A nanobody against a bacterial thioredoxin

The site on this thioredoxin from Pseudomonadota poses a problem of mixed chemistry. Aromatic and aliphatic side chains from its helices and strands lie among lysine, arginines and acidic residues, so a binder has to cover a greasy surface while accommodating charges of both signs and exposed backbone.

The target sequence is: MITNLTQENFNSQVAKAPGTHVIRFWASWCKPCTMAQPIFMKVAQAMQAEAHFAEVNIDTQPDLARRFGIRSIPTVVVAKDGEAVDGSMGVVDQGTLKALVKRHLD

The starting nanobody is: QVQLVESGGGLVQAGGSLRLSCAASRRLLITSTVAWFRQAPGKEREFVAKISFLGGTTTYGDSVKGRFTISRDNAEYLVYLQMDSLKPEDTAVYYCAAHSVLRRDPSGGFLYYWGQGTQVTVSS

Co-folded model of the target and the binder:
């Protein structure tokens, strides 16, 4: 399950939630984001027992994008126990994305 | 260019208080842990306190625990260090530092940004 994050649910879903959260930042005009979506979905389905997967549409949630310092998309941020702990800019393959997530699992 | 600017340093008597401020561009504070360090003459830089961005978790060095408080004002993009019960041994240049999880240095570690420092002097 991929959660759609907004300013209203961000604190309960991520900032004040335990565990590892993997958040992609995207927009509908971003063709690399659209190409990267199936990779993100596949990793999310494979690892949903281990981490929480979420997304932020930067057009509808510009304050969240600003809060995370997003200057390019696609971008992935990993948060753990309420702290941003890692991230990657640009399109990455499935193995690279899995490795990024696994570095921050318990 | 990303820049951190410390302010609020000065001369204070032992037992007194000071509040330091760290101002940063909004880009830096958004995905950053912000920390205070200090360096006294002839000594190595010492960790003082840090505050996480998302959850606001704070951590303190043993020498300042219970006397110093770090806090964050995200609306103004400021981080504060409230220093109470000051001792002469707290005399140092205090630096704020930050890093973003989206910025890496050439070695592959996180890229750290440092302020210029502010002098705190505690007289006996």
């Amino acid at each position: 399950m991929i959660t759609n994050l907004t300013q209203e649910n961000f604190n309960s879903q991520v900032a004040k939630a335990p565990g590892t959260h993997v958040i992609r930042f995207w927009a509908s005009w971003c063709k690399p984001c659209t190409m990267a979506q199936p990779i993100f979905m596949k990793v999310a389905q494979a690892m949903q027992a281990e981490a929480h997967f979420a997304e932020v549409n930067i057009d509808t949630q510009p304050d969240l994008a600003r809060r995370f310092g997003i200057r390019s998309i696609p971008t992935v941020v990993v948060a753990k126990d309420g702290e941003a702990v890692d991230g990657s800019m640009g399109v990455v393959d499935q193995g690279t994305l899995k490795a990024l997530v696994k570095r921050h699992l318990d | 260019q990303v820049q951190l600017v410390e302010s609020g340093g000065g001369l204070v008597q032992a037992g007194g208080s000071l509040r330091l401020s760290c101002a940063a561009s909004r880009r830096l504070l958004i995905t950053s842990t912000v920390a205070w360090f200090r360096q006294a003459p002839g000594k190595e830089r010492e960790f003082v306190a840090k505050i996480s961005f998302l959850g606001g978790t704070t951590t303190y060095g043993d020498s300042v625990k219970g006397r110093f408080t770090i806090s964050r004002d995200n609306a103004e993009y400021l981080v504060y260090l409230q220093m109470d019960s000051l001792k002469p041994e707290d005399t140092a240049v205090y630096y704020c530092a930050a890093h973003s999880v989206l910025r890496r240095d050439p070695s592959g570690g996180f890229l750290y940004y440092w302020g210029q420092g502010t002098q705190v002097t505690v007289s006996s």

All structures and binding outcomes here come from computation, not measurement. Residues are numbered sequentially along each chain, without an antibody numbering scheme.

At the outset, the binder's CDR1 lies against the target's Arg67, Phe68 and Arg71, CDR2 reaches Phe10 and the stretch from Gly82 to Ala84, and CDR3 crosses the strands that carry Val77 and Asp86. Substitutions are always in the binder, and each design is compared with the parent sequence, the best one up to that point.

Design 1. With alanine in place of Arg104 in CDR3, predicted affinity falls sharply. The arginine forms a salt bridge with the target's Asp86, which a methyl group cannot replace, and the variant has no reliable docked position. Since nothing else changes, this charge pair is probably an important anchor. Arg104 stays.

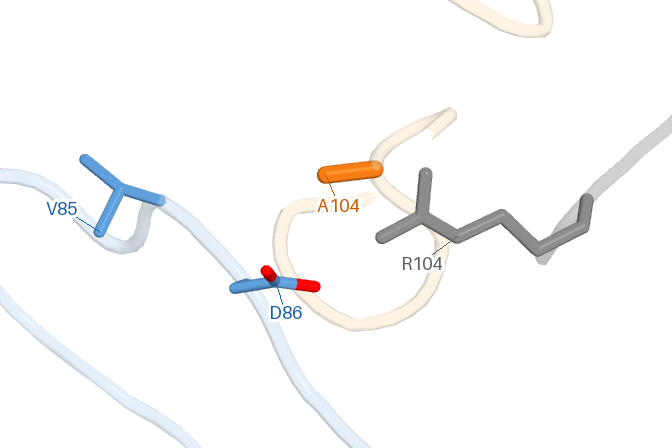
Alanine in place of Arg104, overlaid on the parent's pose near the target's Val85 and Asp86, with the old side chain gray, the new one orange and target residues blue. Here and below, any dashes link polar atoms that lie close in one sampled model; some don't hold up in repeat predictions, and the text doesn't count them.

Design 2. If leucine goes in place of Phe53 in CDR2, binding is predicted to rise greatly. The phenylalanine only grazes the target's Arg67, and the leucine has no lasting contact. The gains are in CDR1: Leu29 meets the target's Gly69, while Ile30 reaches Phe10 and makes a backbone hydrogen bond with Arg67. Although the binder's Leu54 loses the target's Phe68, removing the ring may let CDR1 seat better. This becomes the parent sequence.

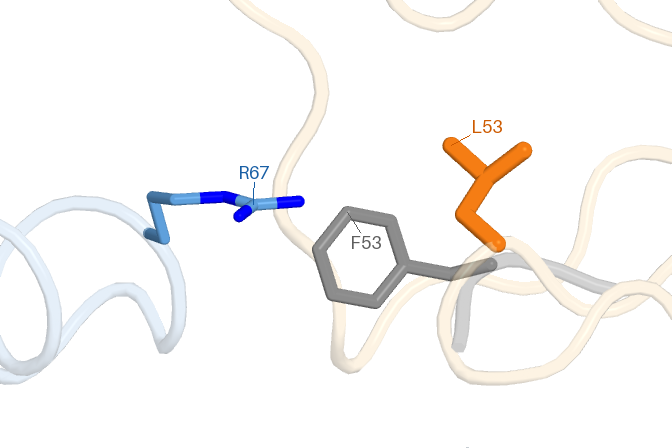
Leucine in place of Phe53, beside the target's Arg67.

Design 3. For tyrosine in place of Leu111 in CDR3, we'd expect much weaker binding than the parent's. Neither side chain has a stable hold on the target, yet the pose shifts. The binder's Leu29 moves from the target's Gly69 to Arg71, and Ile30 loses Phe10 and switches its backbone hydrogen bond from Arg67 to Phe68. The effect appears indirect, and the parent sequence stands.

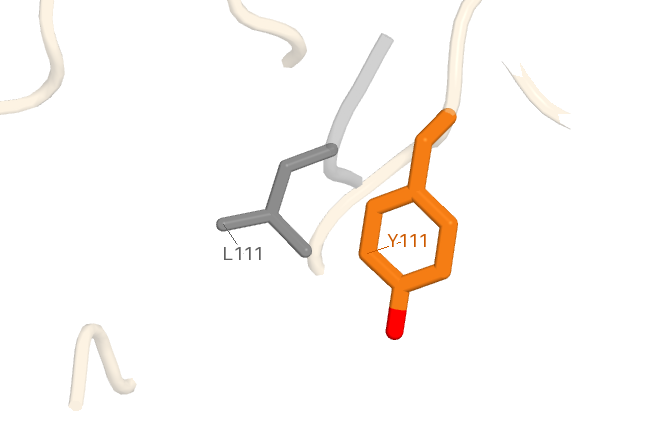
Tyrosine in place of Leu111, with no target residue close enough to draw.

Design 4. Given glutamine in place of Ile30 in CDR1, with histidine in place of Leu54 and asparagine in place of Gly55 in CDR2, the modelled hold loosens greatly. No convincing pose remains. Ile30 and Leu54 both cover the target's Phe10, and Gly55 hydrogen-bonds through its backbone to the target's Lys16 and Gly82. Polar groups probably suit the aromatic patch poorly, and the turn may need glycine, but these effects cannot be separated.

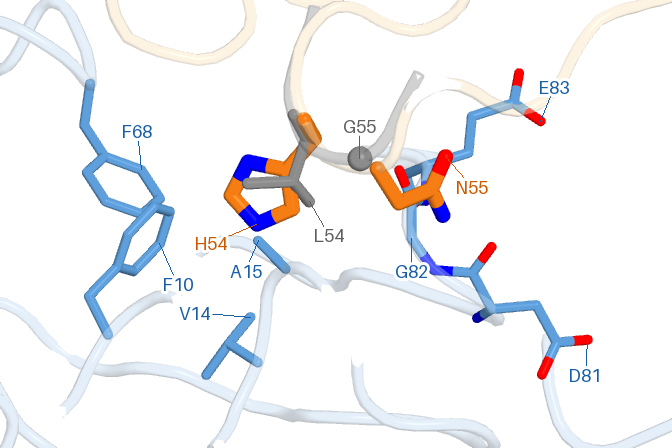
Histidine in place of Leu54 and asparagine in place of Gly55, overlaid on the parent's pose near the target's Phe10, Ala15 and Gly82.

Design 5. With leucine in place of Ile30, aspartate in place of Ser32 and tryptophan in place of Arg103, the nanobody is predicted to be a better binder. Leu30 keeps the isoleucine's contacts with the target's Phe10, Arg67 and Phe68, and Asp32 has no settled partner. Trp103 has none either, but removes a positive charge from near the target's Arg71. In CDR2, Ser52 trades its hydrogen bond to the target's Gly82 backbone for one to Ala84, and Thr57 picks up Gly82. Reduced repulsion is plausible, though no substitution is isolated. All three are carried forward.

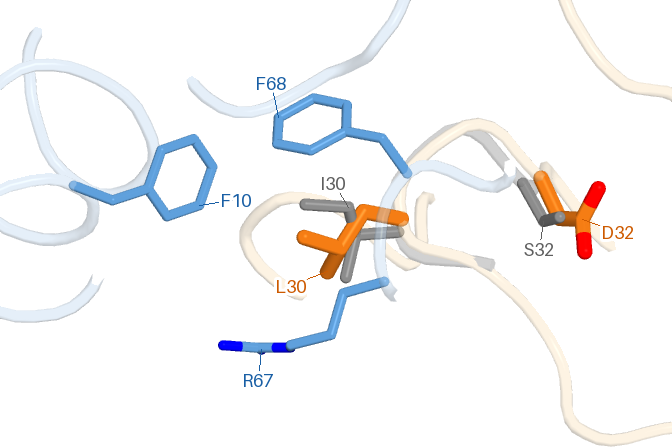
Leucine in place of Ile30 and aspartate in place of Ser32, near the target's Phe10, Arg67 and Phe68.

Design 6. With threonine in place of Asp105 in CDR3, computed affinity is maintained. Neither residue engages the target persistently, so this charge seems dispensable, unlike that of the neighbouring Arg104. The parent sequence is kept.

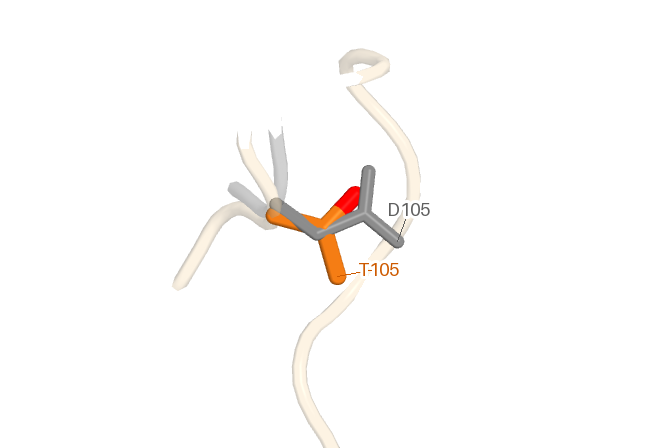
Threonine in place of Asp105, with no target residue within drawing range.

Design 7. If CDR3 takes tyrosine in place of His99, threonine in place of Asp105 and glutamate in place of Gly109, predicted binding stays flat. Tyr99 brushes the target's Glu83, while the other two positions remain without regular contacts. The binder's Arg27 is no longer close to the target's Arg67, but that brings no net benefit, and nothing is adopted.

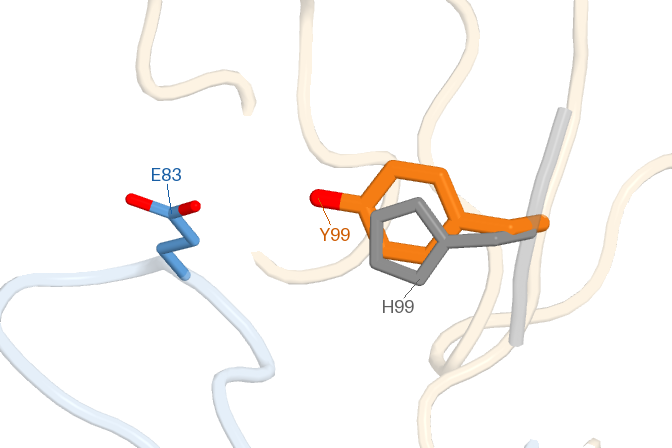
Tyrosine in place of His99, beside the target's Glu83.

Design 8. For proline in place of Arg27, tryptophan in place of Leu30 and serine in place of Phe110, we'd expect binding far below the parent's. Pro27 removes a like charge near the target's Arg67, and Trp30 keeps the leucine's contacts while adding the target's Leu64. However, Ser110 gives up a light touch on the target's Val85 and Asp86, and the binder's Ser52 and Thr57 lose hydrogen bonds to the Ala84 and Gly82 backbone. A bulkier or stiffer CDR1 may unsettle CDR2.

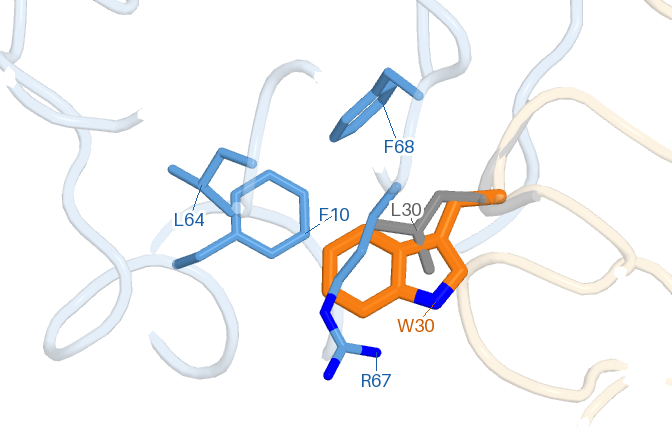
Tryptophan in place of Leu30, among the target's Phe10, Leu64, Arg67 and Phe68.

Design 9. Provided with isoleucine in place of Thr33, valine in place of Ser52 and glutamate in place of Val101, the binder has a much looser predicted hold. The model cannot place it reliably. Thr33 only skims the target's Ala84, but Ser52 hydrogen-bonds to that residue's backbone, which a valine side chain cannot do. Val101 rests against the target's Ala84, Val85 and Asp86, where glutamate would bring acid beside acid. Either change could account for the loss.

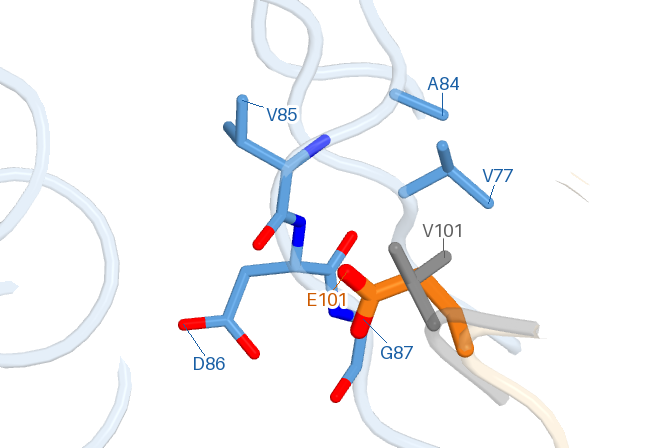
Glutamate in place of Val101, overlaid on the parent's pose near the target's Ala84, Val85 and Asp86.

Design 10. With tyrosine in place of Leu111, now on the parent from design 5, the nanobody is computed to be an equivalent binder. Again neither side chain holds the target. The contrast with design 3 suggests that this substitution's effect depends on the surrounding sequence. The parent is unchanged.

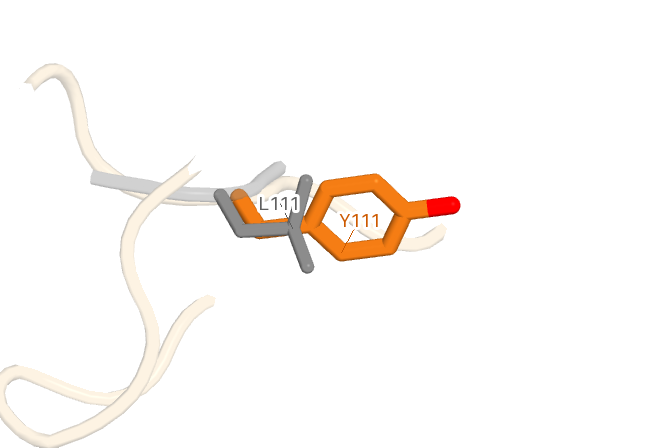
Tyrosine in place of Leu111, with no target residue near enough to show.

Design 11. With valine in place of Leu30, leucine in place of Gly56 and tyrosine in place of Arg104, predicted affinity drops steeply. The shorter Val30 retains the target's Arg67 and Phe68 but misses Phe10. Leu56 loses the glycine's slight contact with the target's Gly82, and Tyr104 gives up the salt bridge to Asp86. That last loss fits design 1, though the others may contribute.

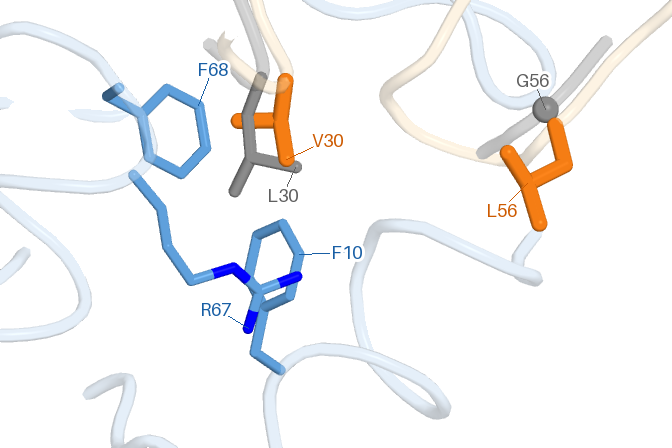
Valine in place of Leu30 and leucine in place of Gly56, with the target's Phe10, Arg67 and Phe68.

Design 12. If CDR3 carries tyrosine in place of His99, valine in place of Trp103 and tyrosine in place of Leu111, binding is expected to go up. Only Tyr99 reaches the target, lightly, at Glu83. In CDR2, Thr57 settles against the target's Gly82 and Glu83, while Leu54 leaves Phe68 and Glu83. Both tyrosines appeared in neutral designs on this parent, which points to Val103 or the combination, but the contacts give no clear explanation. This becomes the parent sequence.

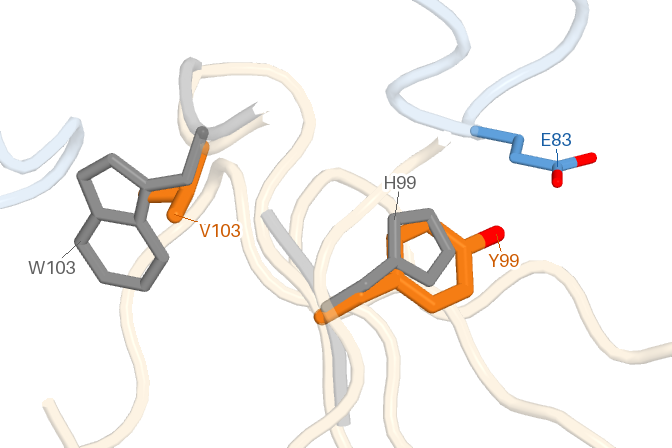
Tyrosine in place of His99 and valine in place of Trp103, with the target's Glu83.

Design 13. For methionine in place of Thr31, histidine in place of Ser52 and serine in place of Leu54, we'd expect much weaker binding than the parent's. No dependable pose emerges. Thr31 and Ser52 use their small hydroxyl side chains to bond to the target's backbone at Phe68 and Ala84, where larger residues may not fit. Leu54 occupies a hollow lined by the target's Phe10, Ala15, Ala79, Gly82 and Ala84, which serine would probably leave underfilled.

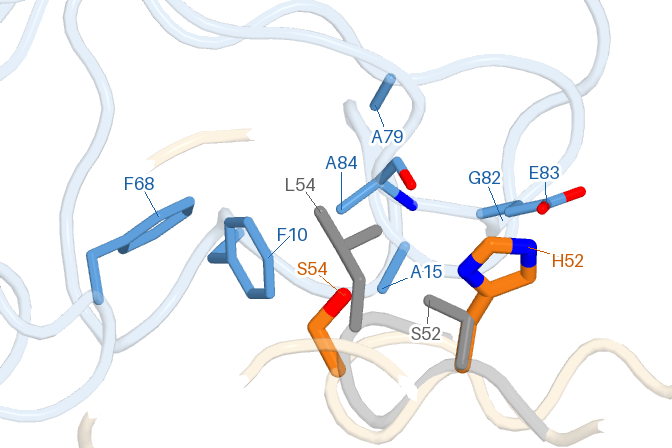
Serine in place of Leu54 and histidine in place of Ser52, overlaid on the parent's pose near the target's Phe10, Ala79 and Ala84.

Design 14. Given threonine in place of Leu28, valine in place of Leu54 and tryptophan in place of Phe110, the predicted hold slackens greatly. Position 28 has no firm contact either way, and position 110 still just grazes the target's Val85. Val54 keeps the target's Phe10 but leaves Ala15, Ala79, Gly82 and Ala84 for Phe68 and Arg67, and the binder's Leu30 loses Phe10. Hydrophobicity alone may be insufficient at position 54 without leucine's reach.

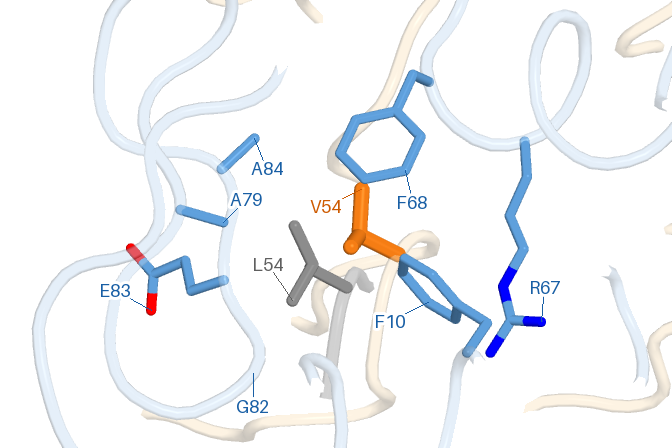
Valine in place of Leu54, with the target's Phe10, Phe68, Ala79 and Ala84.

Design 15. With phenylalanine in place of Leu29, asparagine in place of Val101 and valine in place of Leu102, the nanobody is modelled as a far poorer binder. Its placement becomes uncertain. In the parent, Leu29 lies against the target's Arg67 and Gly69, Val101 covers Ala84 through Asp86, and Leu102 meets Thr75, Val77 and Gly87. Making one CDR3 residue polar and shortening the next plausibly weakens the cover over these strands, though Phe29 may share the blame.

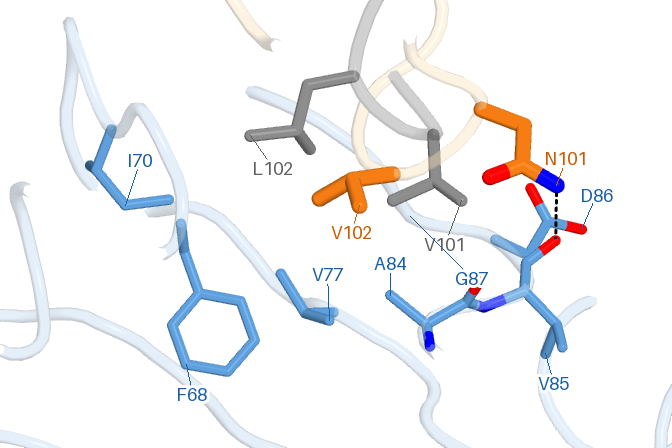
Valine in place of Leu102 and asparagine in place of Val101, near the target's Val77, Val85 and Gly87.

Design 16. With asparagine in place of Leu29, isoleucine in place of Leu30 and asparagine in place of Ser52, computed affinity decreases greatly. Asn29 trades the target's Arg67 for Phe68, while Ile30 and Asn52 keep their predecessors' contacts. The losses lie nearby in CDR2: Leu54 leaves the target's Ala79, Gly55 loses its hydrogen bond to Lys16, and Thr57 loses its bond to the Asp81 backbone. The larger residue at position 52 may be displacing the loop.

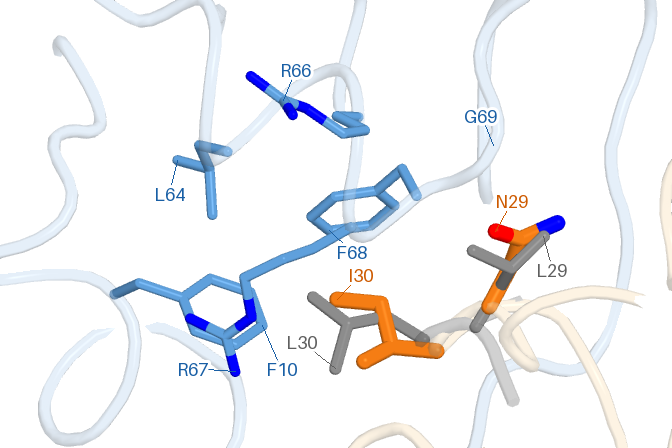
Isoleucine in place of Leu30 and asparagine in place of Leu29, near the target's Phe10, Arg67, Phe68 and Gly69.

Design 17. If isoleucine goes in place of Leu30, valine in place of Leu54 and glutamine in place of Arg104, predicted binding goes far down. There is no trustworthy pose from which to read new contacts. Both leucines covering the target's Phe10 are altered, and neutral glutamine cannot form the salt bridge with Asp86. The result fits designs 1 and 14 without singling out a cause.

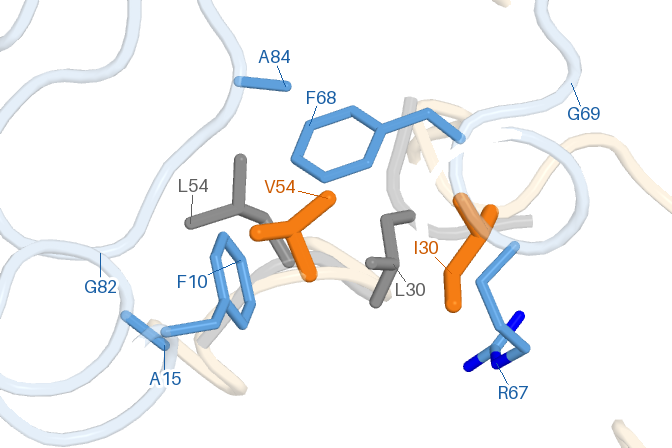
Valine in place of Leu54 and isoleucine in place of Leu30, overlaid on the parent's pose near the target's Phe10, Phe68 and Ala84.

Design 18. For serine in place of Leu29 in CDR1, we'd expect binding on par with the parent's. The leucine's packing against the target's Arg67 and Gly69 gives way to glancing contacts with those residues and Phe68. That packing apparently contributes little, so the losses in designs 15 and 16 are unlikely to reflect simply the absence of Leu29. The parent sequence stays.

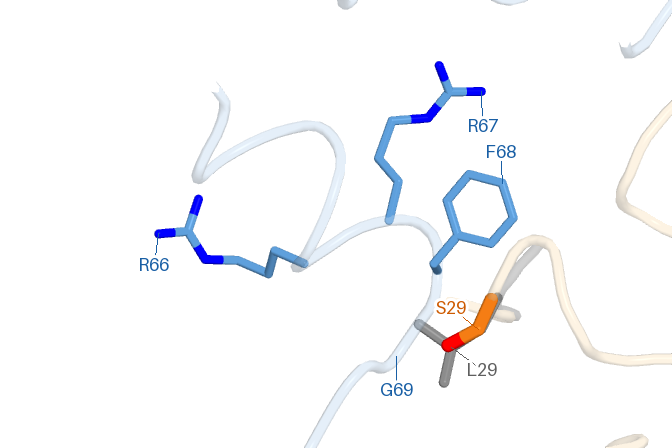
Serine in place of Leu29, beside the target's Arg67, Phe68 and Gly69.

Design 19. Provided isoleucine stands in place of Leu30, valine in place of Thr33 and isoleucine in place of Val101, the predicted hold loosens. Each new residue keeps its predecessor's partners on the target: Phe10, Arg67 and Phe68 for position 30, a touch of Ala84 for 33, and Ala84 through Asp86 for 101. The contacts do not explain the decline, which may reflect finer differences in shape.

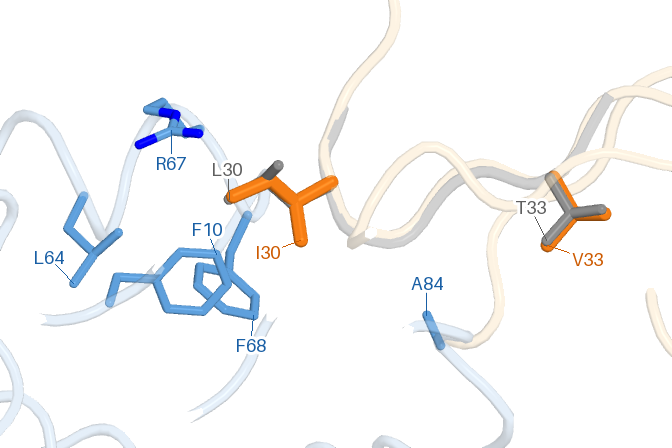
Isoleucine in place of Leu30 and valine in place of Thr33, near the target's Phe10, Phe68 and Ala84.

The best sequence overall is design 12, which has a confidently modelled interface and is predicted to bind far better than the start. It differs from the starting nanobody by Leu30, Asp32, Leu53, Tyr99, Val103 and Tyr111.

The final sequence is: QVQLVESGGGLVQAGGSLRLSCAASRRLLLTDTVAWFRQAPGKEREFVAKISLLGGTTTYGDSVKGRFTISRDNAEYLVYLQMDSLKPEDTAVYYCAAYSVLVRDPSGGFYYYWGQGTQVTVSS

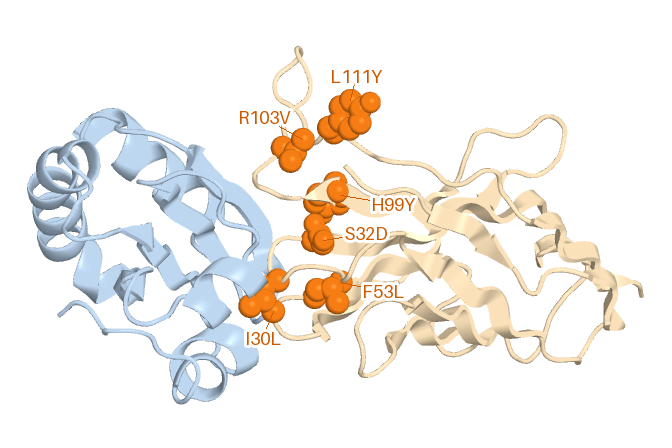
The final complex, with the target pale blue, the binder pale orange and side chains that differ from the start as orange spheres.

The predictions favor a binder that covers this target's hydrophobic patches with well-sized aliphatic side chains. Leucines at binder positions 30 and 54 share the target's Phe10, the first also meeting Phe68 and the second filling the hollow by Ala15 and Ala79. Val101 and Leu102 cover the target's strands around Val85 and Val77. Around this core, the models favor small residues that bond to the target's backbone: Thr31 to Phe68, Ser52 to Ala84, Gly55 to Gly82, and Thr57 to Asp81 and Gly82. Positive charge belongs opposite the target's acids, with Arg104 paired to Asp86 and Lys50, never varied here, to Glu83.

The clearest things to avoid, by these predictions, are losing Arg104 and keeping phenylalanine instead of leucine at position 53. On the less direct evidence of combined substitutions, they also disfavor polar or shortened residues in the hydrophobic core, larger ones at position 52, and positive charge at 103 near the target's Arg71. Binder positions 29 and 105 appear more forgiving, accepting serine and threonine respectively with little change in predicted binding.